# Fitting a nanobody to a helical face of dihydroneopterin aldolase

A tyrosine sits in a short helix near the C-terminus of 7,8-dihydroneopterin aldolase from Planctobacterium marinum. Its ring, the helices nearby and the tail beyond it formed the site for a nanobody (VHH), numbered here sequentially along its chain. All structures and effects came from computational prediction, and none was confirmed by experiment.

Target sequence: MDKIIINGLLIDTIIGVYDWEREKSQRVILNLVLKTDLNLPMQSDNVADTIDYAAIVQRIEKLAEQHRPELLERFAELIFADLFSLFPLTEIQLQILKPDILQQVDTIGIEITRTRELYVPKGVKG

Starting nanobody: QVQLQQSGGGLVQAGGSLRLSCAASGRTDDILNMGWFRQAPGKEREFVGGITWATGDTTYADSVRGRFTISRDDAKATVYLQMNSLKPEDTAVYYCATLVFNPDGTPYGVKWIWGQGTQVTVSS

Predicted structure:
């Protein structure tokens, strides 16, 4: 099973719940490890060719522009749902890092790993 | 929590059109994707088409591409399926379904919510 690695993806987005977080974008760092299976039955999209890394980045940038999540976990689930629906991925490991507002560390964040099955209804081809 | 209410459907002759709707209520801010699925008698449920909620991008199964169109009304949290050039093989129970962010889980996750189903019958 092939892996695609995207490290250090810089995304400007509004994230967090405090008033100052809602008014100014923060630059977050995304690290992704994507497991692929080009034999997946993606009949809706017919994606038999190789995965376009630039397309994945463009999807994440579009999500960040159009969505202003209060929680890193919500941003992660938005990314998982979008990428699993559009690309033949079996697993995504996603790390989202942002600056620590208390300046006790350089960055703080989450790392979440998800498999495709959560994002495709049971008993449905696709 | 999100609830789905479907409407539309019915009997139509081949070549005709129908429009289905699926209205979401409750915690609709938690919606990540919405989609349409169908199940013909004796067959497995299959994907018809879907829409990503944040971006409005649509995808379709090959069997309906070019004939069916998904649209949404953000103010009403409602998704529509416009079905044109209907064929007898489109006869099925049509379900809308939505993937929602599930903040009550530990850890956070997602779950699927399903509508009640709507019969579409296409006569030859």
């Amino acid at each position: 099973m092939d892996k695609i690695i995207i490290n250090g993806l810089l995304i400007d987005t509004i994230i967090g719940v405090y008033d100052w977080e809602r008014e100014k974008s923060q630059r977050v760092i995304l690290n992704l490890v994507l497991k692929t299976d080009l034999n997946l039955p993606m009949q809706s999209d017919n994606v038999a060719d190789t995965i376009d890394y630039a397309a994945i980045v463009q999807r994440i940038e579009k999500l960040a522009e159009q969505h202003r999540p209060e929680l890193l976990e919500r941003f992660a689930e938005l990314i998982f749902a979008d990428l699993f629906s559009l690309f033949p991925l079996t697993e995504i490991q996603l790390q989202i890092l942002k600056p620590d507002i208390l300046q006790q560390v350089d960055t703080i964040g989450i790392e979440i790993t998800r498999t495709r099955e959560l994002y495709v209804p049971k008993g449905v081809k696709g | 929590q999100v609830q789905l209410q479907q409407s539309g459907g019915g009997l139509v002759q081949a070549g005709g059109s129908l429009r289905l709707s699926c209205a979401a209520s409750g915690r609709t801010d938690d919606i990540l994707n919405m989609g349409w699925f169908r199940q013909a008698p004796g067959k497995e449920r299959e994907f018809v088409g879907g829409i990503t909620w944040a971006t409005g991008d649509t995808t379709y199964a090959d069997s309906v591409r070019g004939r069916f169109t998904i649209s949404r009304d953000d103010a009403k949290a409602t998704v529509y399926l416009q079905m044109n050039s209907l064929k007898p093989e489109d006869t099925a129970v049509y379900y809308c379904a939505t993937l929602v962010f599930n903040p009550d889980g530990t850890p956070y996750g997602v779950k699927w919510i399903w509508g009640q189903g709507t019969q579409v019958t296409v006569s030859s």

At the outset, CDR1 met the target's Arg74 and the helix carrying Glu77 and Ala81, while CDR2 faced its Arg59 and Lys62. CDR3 reached from target Leu71 to the tyrosine, Tyr119, and the framework covered the tail. Each variant was built on the working design, the best up to that point, and compared with it.

## The CDR2 edge and CDR3

Thr55Ile and Phe101Arg together left predicted binding essentially unchanged. In CDR2, isoleucine gave up a hydrogen bond to target Arg59 but lay against Lys62 and Leu63. In CDR3, arginine formed a salt bridge with target Glu77, yet brought positive charge near Arg74, which lost its salt bridge to the nanobody's Asp30. Gains and losses may have cancelled, and neither mutation was kept.

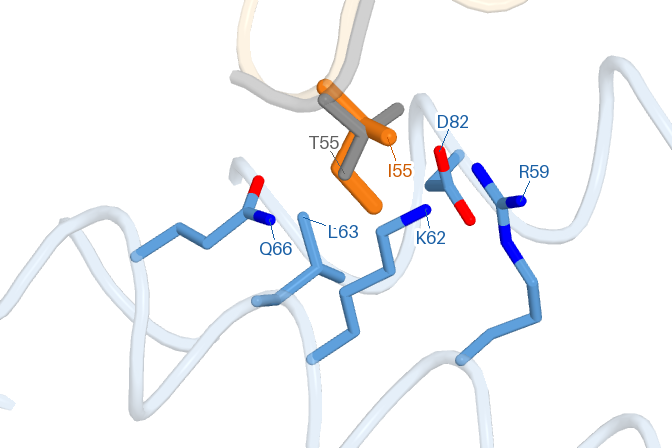
Thr55Ile near target Arg59, Lys62 and Leu63, with the old side chain gray, the new one orange and target residues blue. The close-ups each come from a single predicted structure, whose polar contacts are dashed; only those that persist from model to model count as bonds in the text.

Trp112Ser, in CDR3, sharply decreased predicted affinity. Tryptophan had rested against target Tyr119, Val120 and Pro121, and with serine the nanobody could not be placed reliably. A small hydroxyl side chain probably could not replace the broad nonpolar face of the indole.

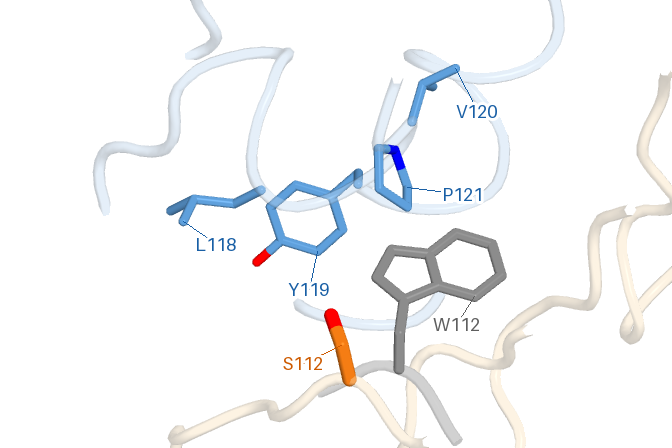
Trp112Ser beside target Leu118, Tyr119, Val120 and Pro121.

Val110Met was expected to hurt considerably. This CDR3 valine had touched target Glu77 and Tyr119, whereas methionine yielded no dependable model of the complex. Both are hydrophobic, so the longer, more flexible chain may have been the wrong shape for the space.

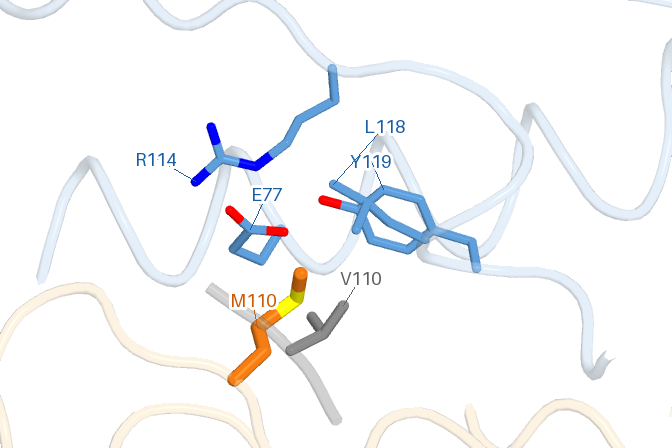
Val110Met among target Glu77, Arg114, Leu118 and Tyr119.

For Thr55Asn, the predicted effect was strongly negative. Threonine had hydrogen-bonded to target Arg59 and leaned on Lys62; asparagine left the binding geometry uncertain. Since isoleucine had been tolerated in the paired variant, a β-branched side chain with some nonpolar surface may have mattered more than hydrogen bonding. The starting nanobody remained the working design.

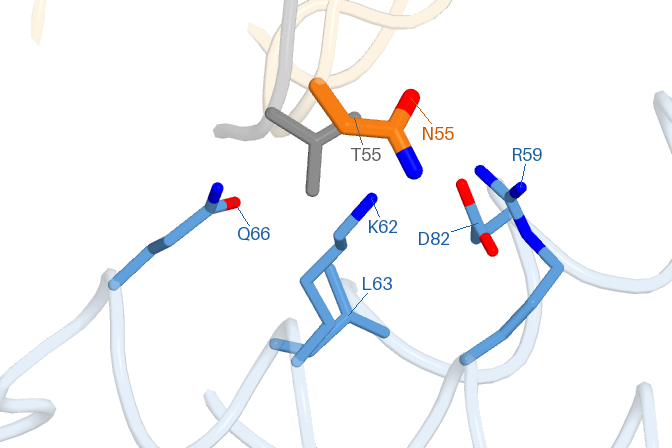
Thr55Asn near target Arg59, Lys62, Leu63 and Asp82.

## The helix from Ala81 to Leu86

With Asn33Ile in CDR1 and Thr52Val in CDR2, predicted binding was improved. Both polar residues had only grazed the target. Now isoleucine settled against target Ala81 and valine against Asp82, suggesting that this helix suited nonpolar partners, although the pairing did not separate their contributions.

The surroundings shifted too. The nanobody's Ala54 gained a backbone hydrogen bond to target His67, its Trp112 left Tyr119, and its Asp57 came near the like-charged Asp82. Both mutations entered the working design.

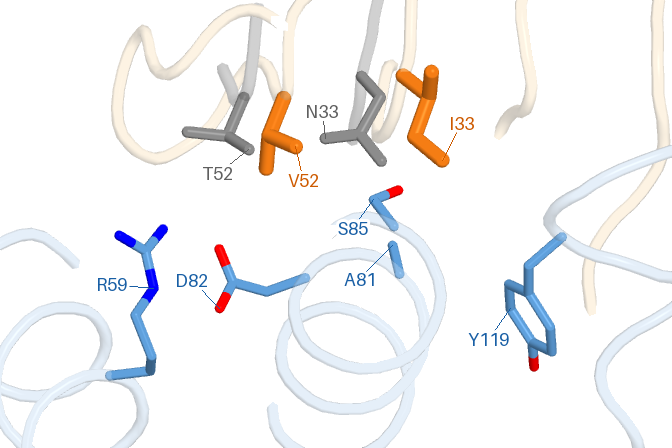
Asn33Ile and Thr52Val near target Ala81, Asp82, Ser85 and Tyr119.

Asp57Val increased predicted affinity and was carried forward. The CDR2 aspartate had formed a salt bridge with target Arg59, but at the price of sitting close to Asp82. Valine removed that charge and nestled against target Ser85 and Leu86. Elsewhere, the nanobody's Ile33 reached Tyr119 and its Arg45 made a backbone hydrogen bond with Val124. Relief of repulsion and new packing apparently outweighed losing both the salt bridge and the hydrogen bond from nanobody Thr55 to Arg59.

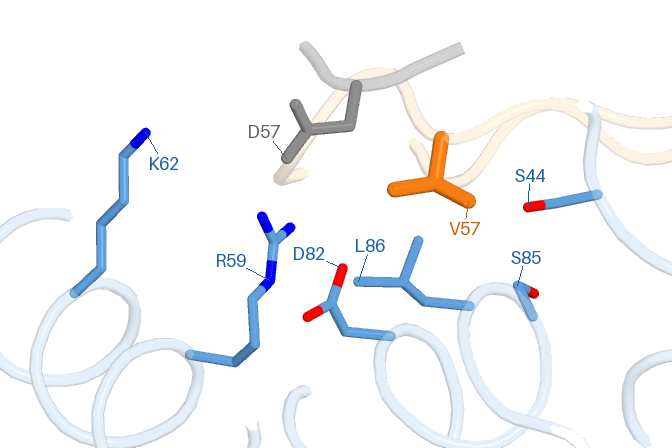
Asp57Val among target Arg59, Asp82, Ser85 and Leu86.

## Around Arg74, Ala81 and His67

Phe101Gly greatly reduced predicted binding. The ring had spread across target Leu71, Glu73, Arg74 and Glu77, while glycine kept no lasting contact, and the salt bridge from nanobody Asp30 to Arg74 disappeared as well. Charged side chains have nonpolar stems, which probably offered the phenylalanine a useful packing surface.

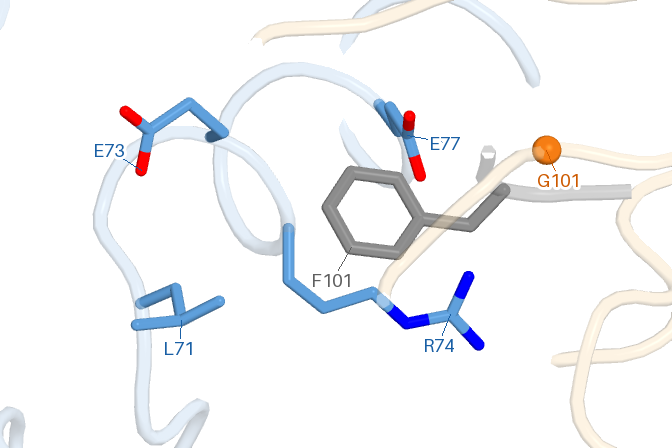
Phe101Gly facing target Leu71, Glu73, Arg74 and Glu77.

The predicted effect of Ile33Met was negative. Methionine met the same target residues as isoleucine, Ala81 and Tyr119, so the contacts alone did not explain the decline. One possibility is that the stiffer, branched isoleucine filled the space with less loss of flexibility.

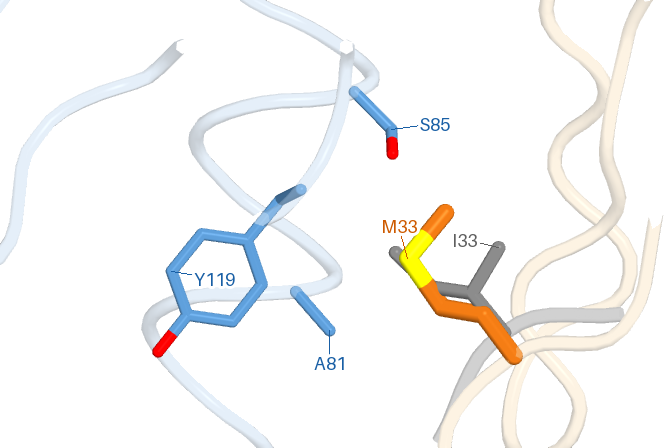
Ile33Met near target Ala81, Ser85 and Tyr119.

Asp29Phe, in CDR1, made little difference to predicted affinity and was not adopted. The backbone hydrogen bond to target Arg74 survived, as it needs no particular side chain, and the ring added packing against that arginine. The nanobody's Thr58 also gained hydrogen bonds to target Ser44 and Asp45. Its Asp30, however, lost the salt bridge to Arg74, perhaps offsetting these gains.

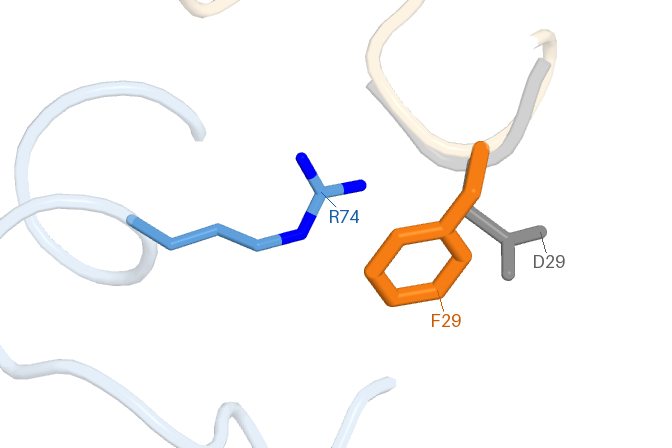
Asp29Phe beside target Arg74.

Predicted affinity decreased steeply with Ala54Gly. This CDR2 position retained its backbone hydrogen bond to target His67 but no longer pressed a methyl group against it. The distant backbone bond between nanobody Arg45 and target Val124 also vanished. Glycine may have both removed a close fit and loosened the loop.

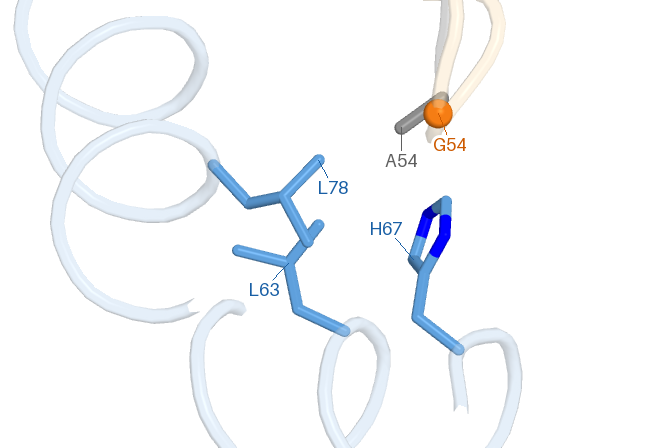
Ala54Gly near target Leu63, His67 and Leu78.

Ile33Asp was expected to hurt badly. Isoleucine had spanned target Ala81 and Tyr119, and with aspartate no trustworthy arrangement of the two proteins emerged. Burying a carboxylate against a methyl group and an aromatic ring would strip it of water with little compensation, a likely reason for the loss.

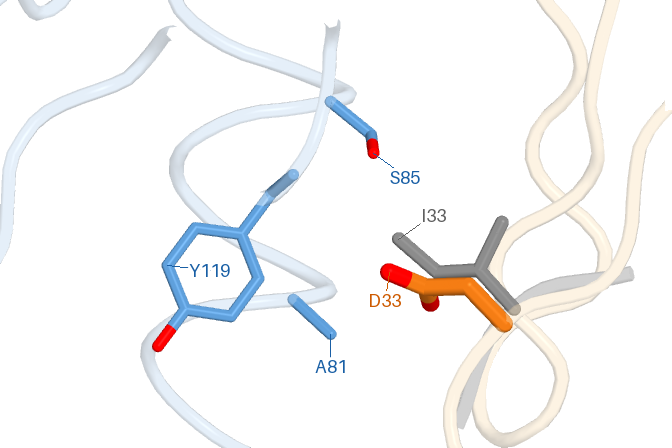
Ile33Asp, laid onto the earlier design's pose, near target Ala81, Ser85 and Tyr119.

Combining Ile33Met with Val52Thr reduced predicted binding. Methionine again reached target Ala81 and Tyr119. Valine had fitted against target Ala81 and Asp82, but threonine merely brushed Ala81 and Ser85. Because Ile33Met alone had caused a broadly similar decline, no separate cost could be assigned to the threonine. The working design kept Ile33 and Val52.

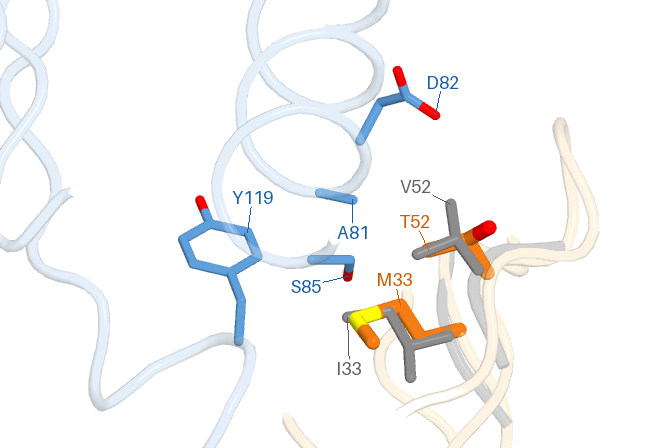
Ile33Met and Val52Thr near target Ala81, Asp82, Ser85 and Tyr119.

## CDR3 beside Leu118

Gly109Pro together with Trp112Leu had a large negative predicted effect. Glycine had only skimmed target Glu77 and Arg114, whereas tryptophan now hydrogen-bonded to the backbone of target Leu118 and lay against Pro121. The variant could not be positioned with confidence. Leucine lacks the indole's hydrogen-bond donor, and proline restricts the backbone, so either mutation could have been responsible.

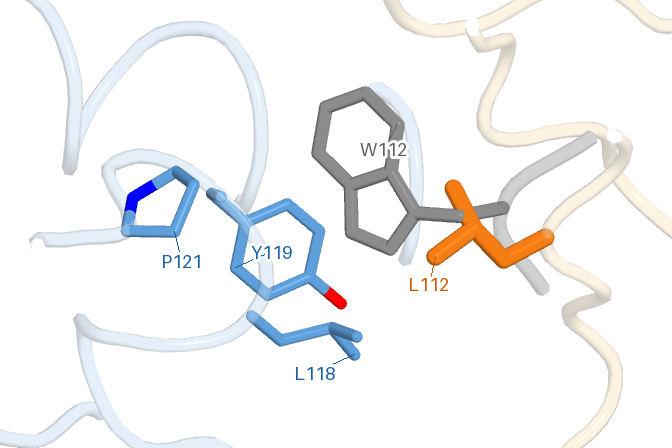
Trp112Leu beside target Leu118, Tyr119 and Pro121.

Gly109Ala left predicted binding about where it was, and glycine was retained. Alanine found no consistent partner on the target. Nearby, the nanobody's Leu99 gained contact with target Leu118 and its Tyr108 made a backbone hydrogen bond to Arg114, without a net benefit. Position 109 apparently had room for a methyl group but little use for it.

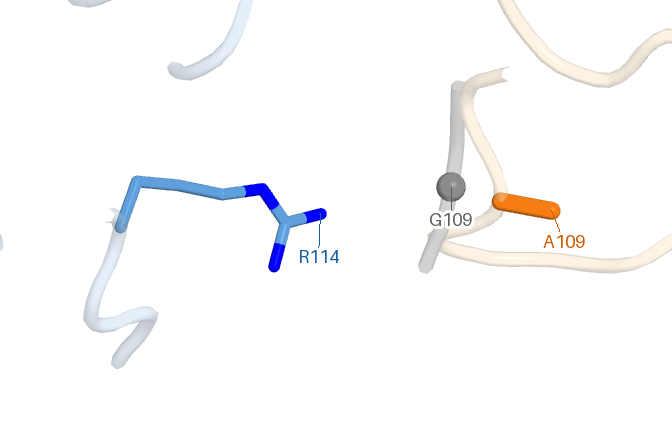
Gly109Ala near target Arg114.

Val110Pro was expected to help, and it joined the working design. Proline touched the same target residues that valine had by this stage, Glu77 and Leu118, and the nanobody's Leu99 also came to rest on Leu118. The ring may have held CDR3 in a suitable shape while remaining compact. That reading also fitted the earlier loss with long, flexible methionine.

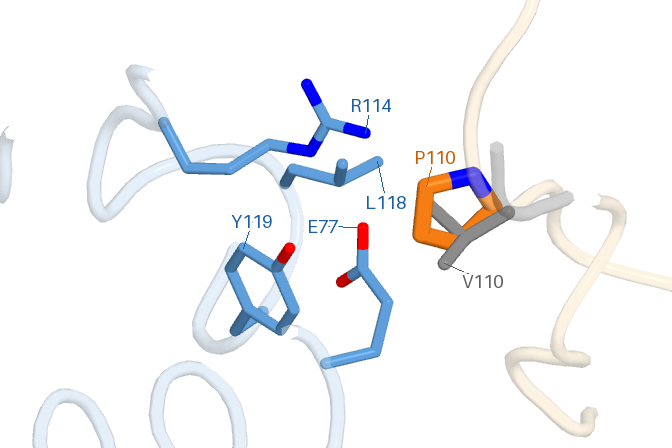
Val110Pro among target Glu77, Arg114, Leu118 and Tyr119.

## Along the helix from Glu73 to Ala81

When Thr58Ile and Phe101Asn were made together, predicted binding was much reduced. In CDR2, position 58 stayed at the fringe of target Gln43 with either side chain. Asparagine at 101 kept contact with target Glu77 but lost Leu71, Glu73 and Arg74. Given the glycine result, the missing ring was the likelier cause, though Thr58Ile was never tested alone.

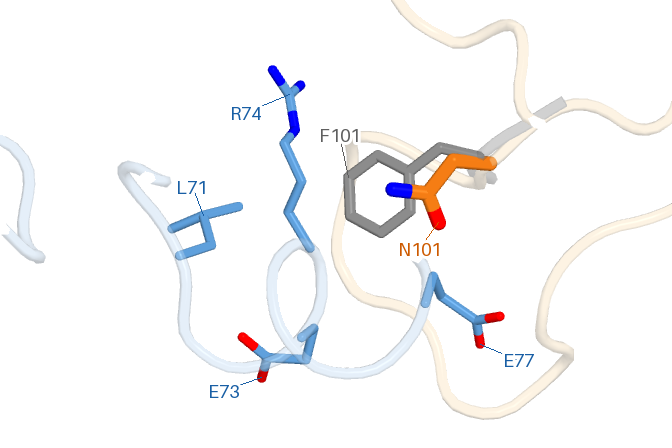
Phe101Asn facing target Leu71, Glu73, Arg74 and Glu77.

Ile33Asn, which restored the starting residue, markedly decreased predicted affinity. Asparagine hydrogen-bonded to the backbone of target Tyr119 but gave up isoleucine's packing against that residue and Ala81. The nanobody's Val52 also lost contact with target Asp82, and its Phe47 lost a backbone bond with Lys122. This single mutation showed that Ile33 mattered in the working design, probably because it supplied a nonpolar fit that a hydrogen bond could not replace.

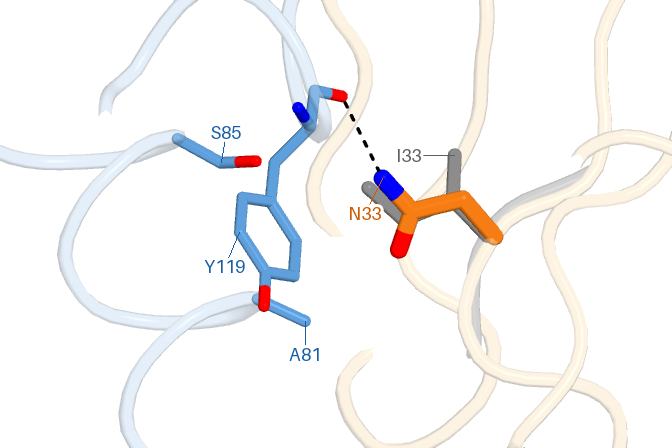
Ile33Asn near target Ala81, Ser85 and Tyr119.

## The whole interface

The best design overall carried Asn33Ile, Thr52Val, Asp57Val and Val110Pro. Its predicted binding was greatly improved over the start, and its interface was modelled with confidence.

Final nanobody: QVQLQQSGGGLVQAGGSLRLSCAASGRTDDILIMGWFRQAPGKEREFVGGIVWATGVTTYADSVRGRFTISRDDAKATVYLQMNSLKPEDTAVYYCATLVFNPDGTPYGPKWIWGQGTQVTVSS

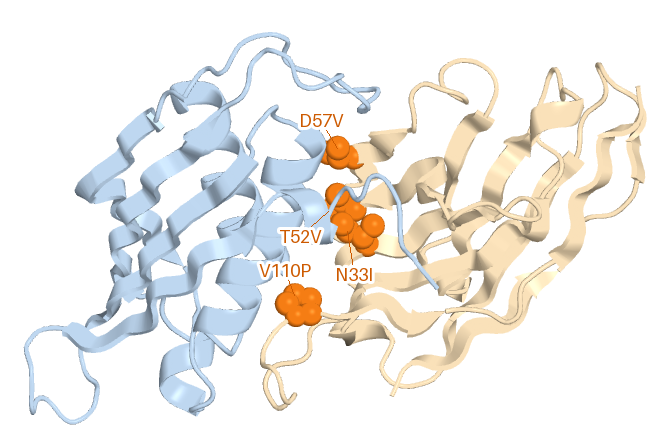
The final complex, with the target pale blue, the nanobody pale orange and the side chains that differ from the start as orange spheres.

The predictions favored compact nonpolar side chains along the target's helices. Isoleucine at nanobody position 33 suited target Ala81 and Tyr119, and valine at 57 suited Ser85 and Leu86. Valine at 52 covered Ala81 and Asp82, though its own benefit was not isolated. Alanine at 54 fitted target His67, and proline at 110 fitted Glu77 and Leu118.

They also favored large side chains at two CDR3 positions: Phe101 across the target surface from Leu71 to Glu77, and Trp112 at target Leu118 and Pro121. Polar contacts accompanied this packing, including the salt bridge from nanobody Asp30 to target Arg74 and backbone bonds between the framework and the target's tail. Positions 29 and 109 tolerated substitution without predicted gain.

The predictions argued against polar or charged residues at 33, methionine at 33 or 110, asparagine at 55, and shrinking the side chains at 54, 101 or 112. They also disfavored aspartate at 57, close to target Asp82, even when it offered a salt bridge to Arg59.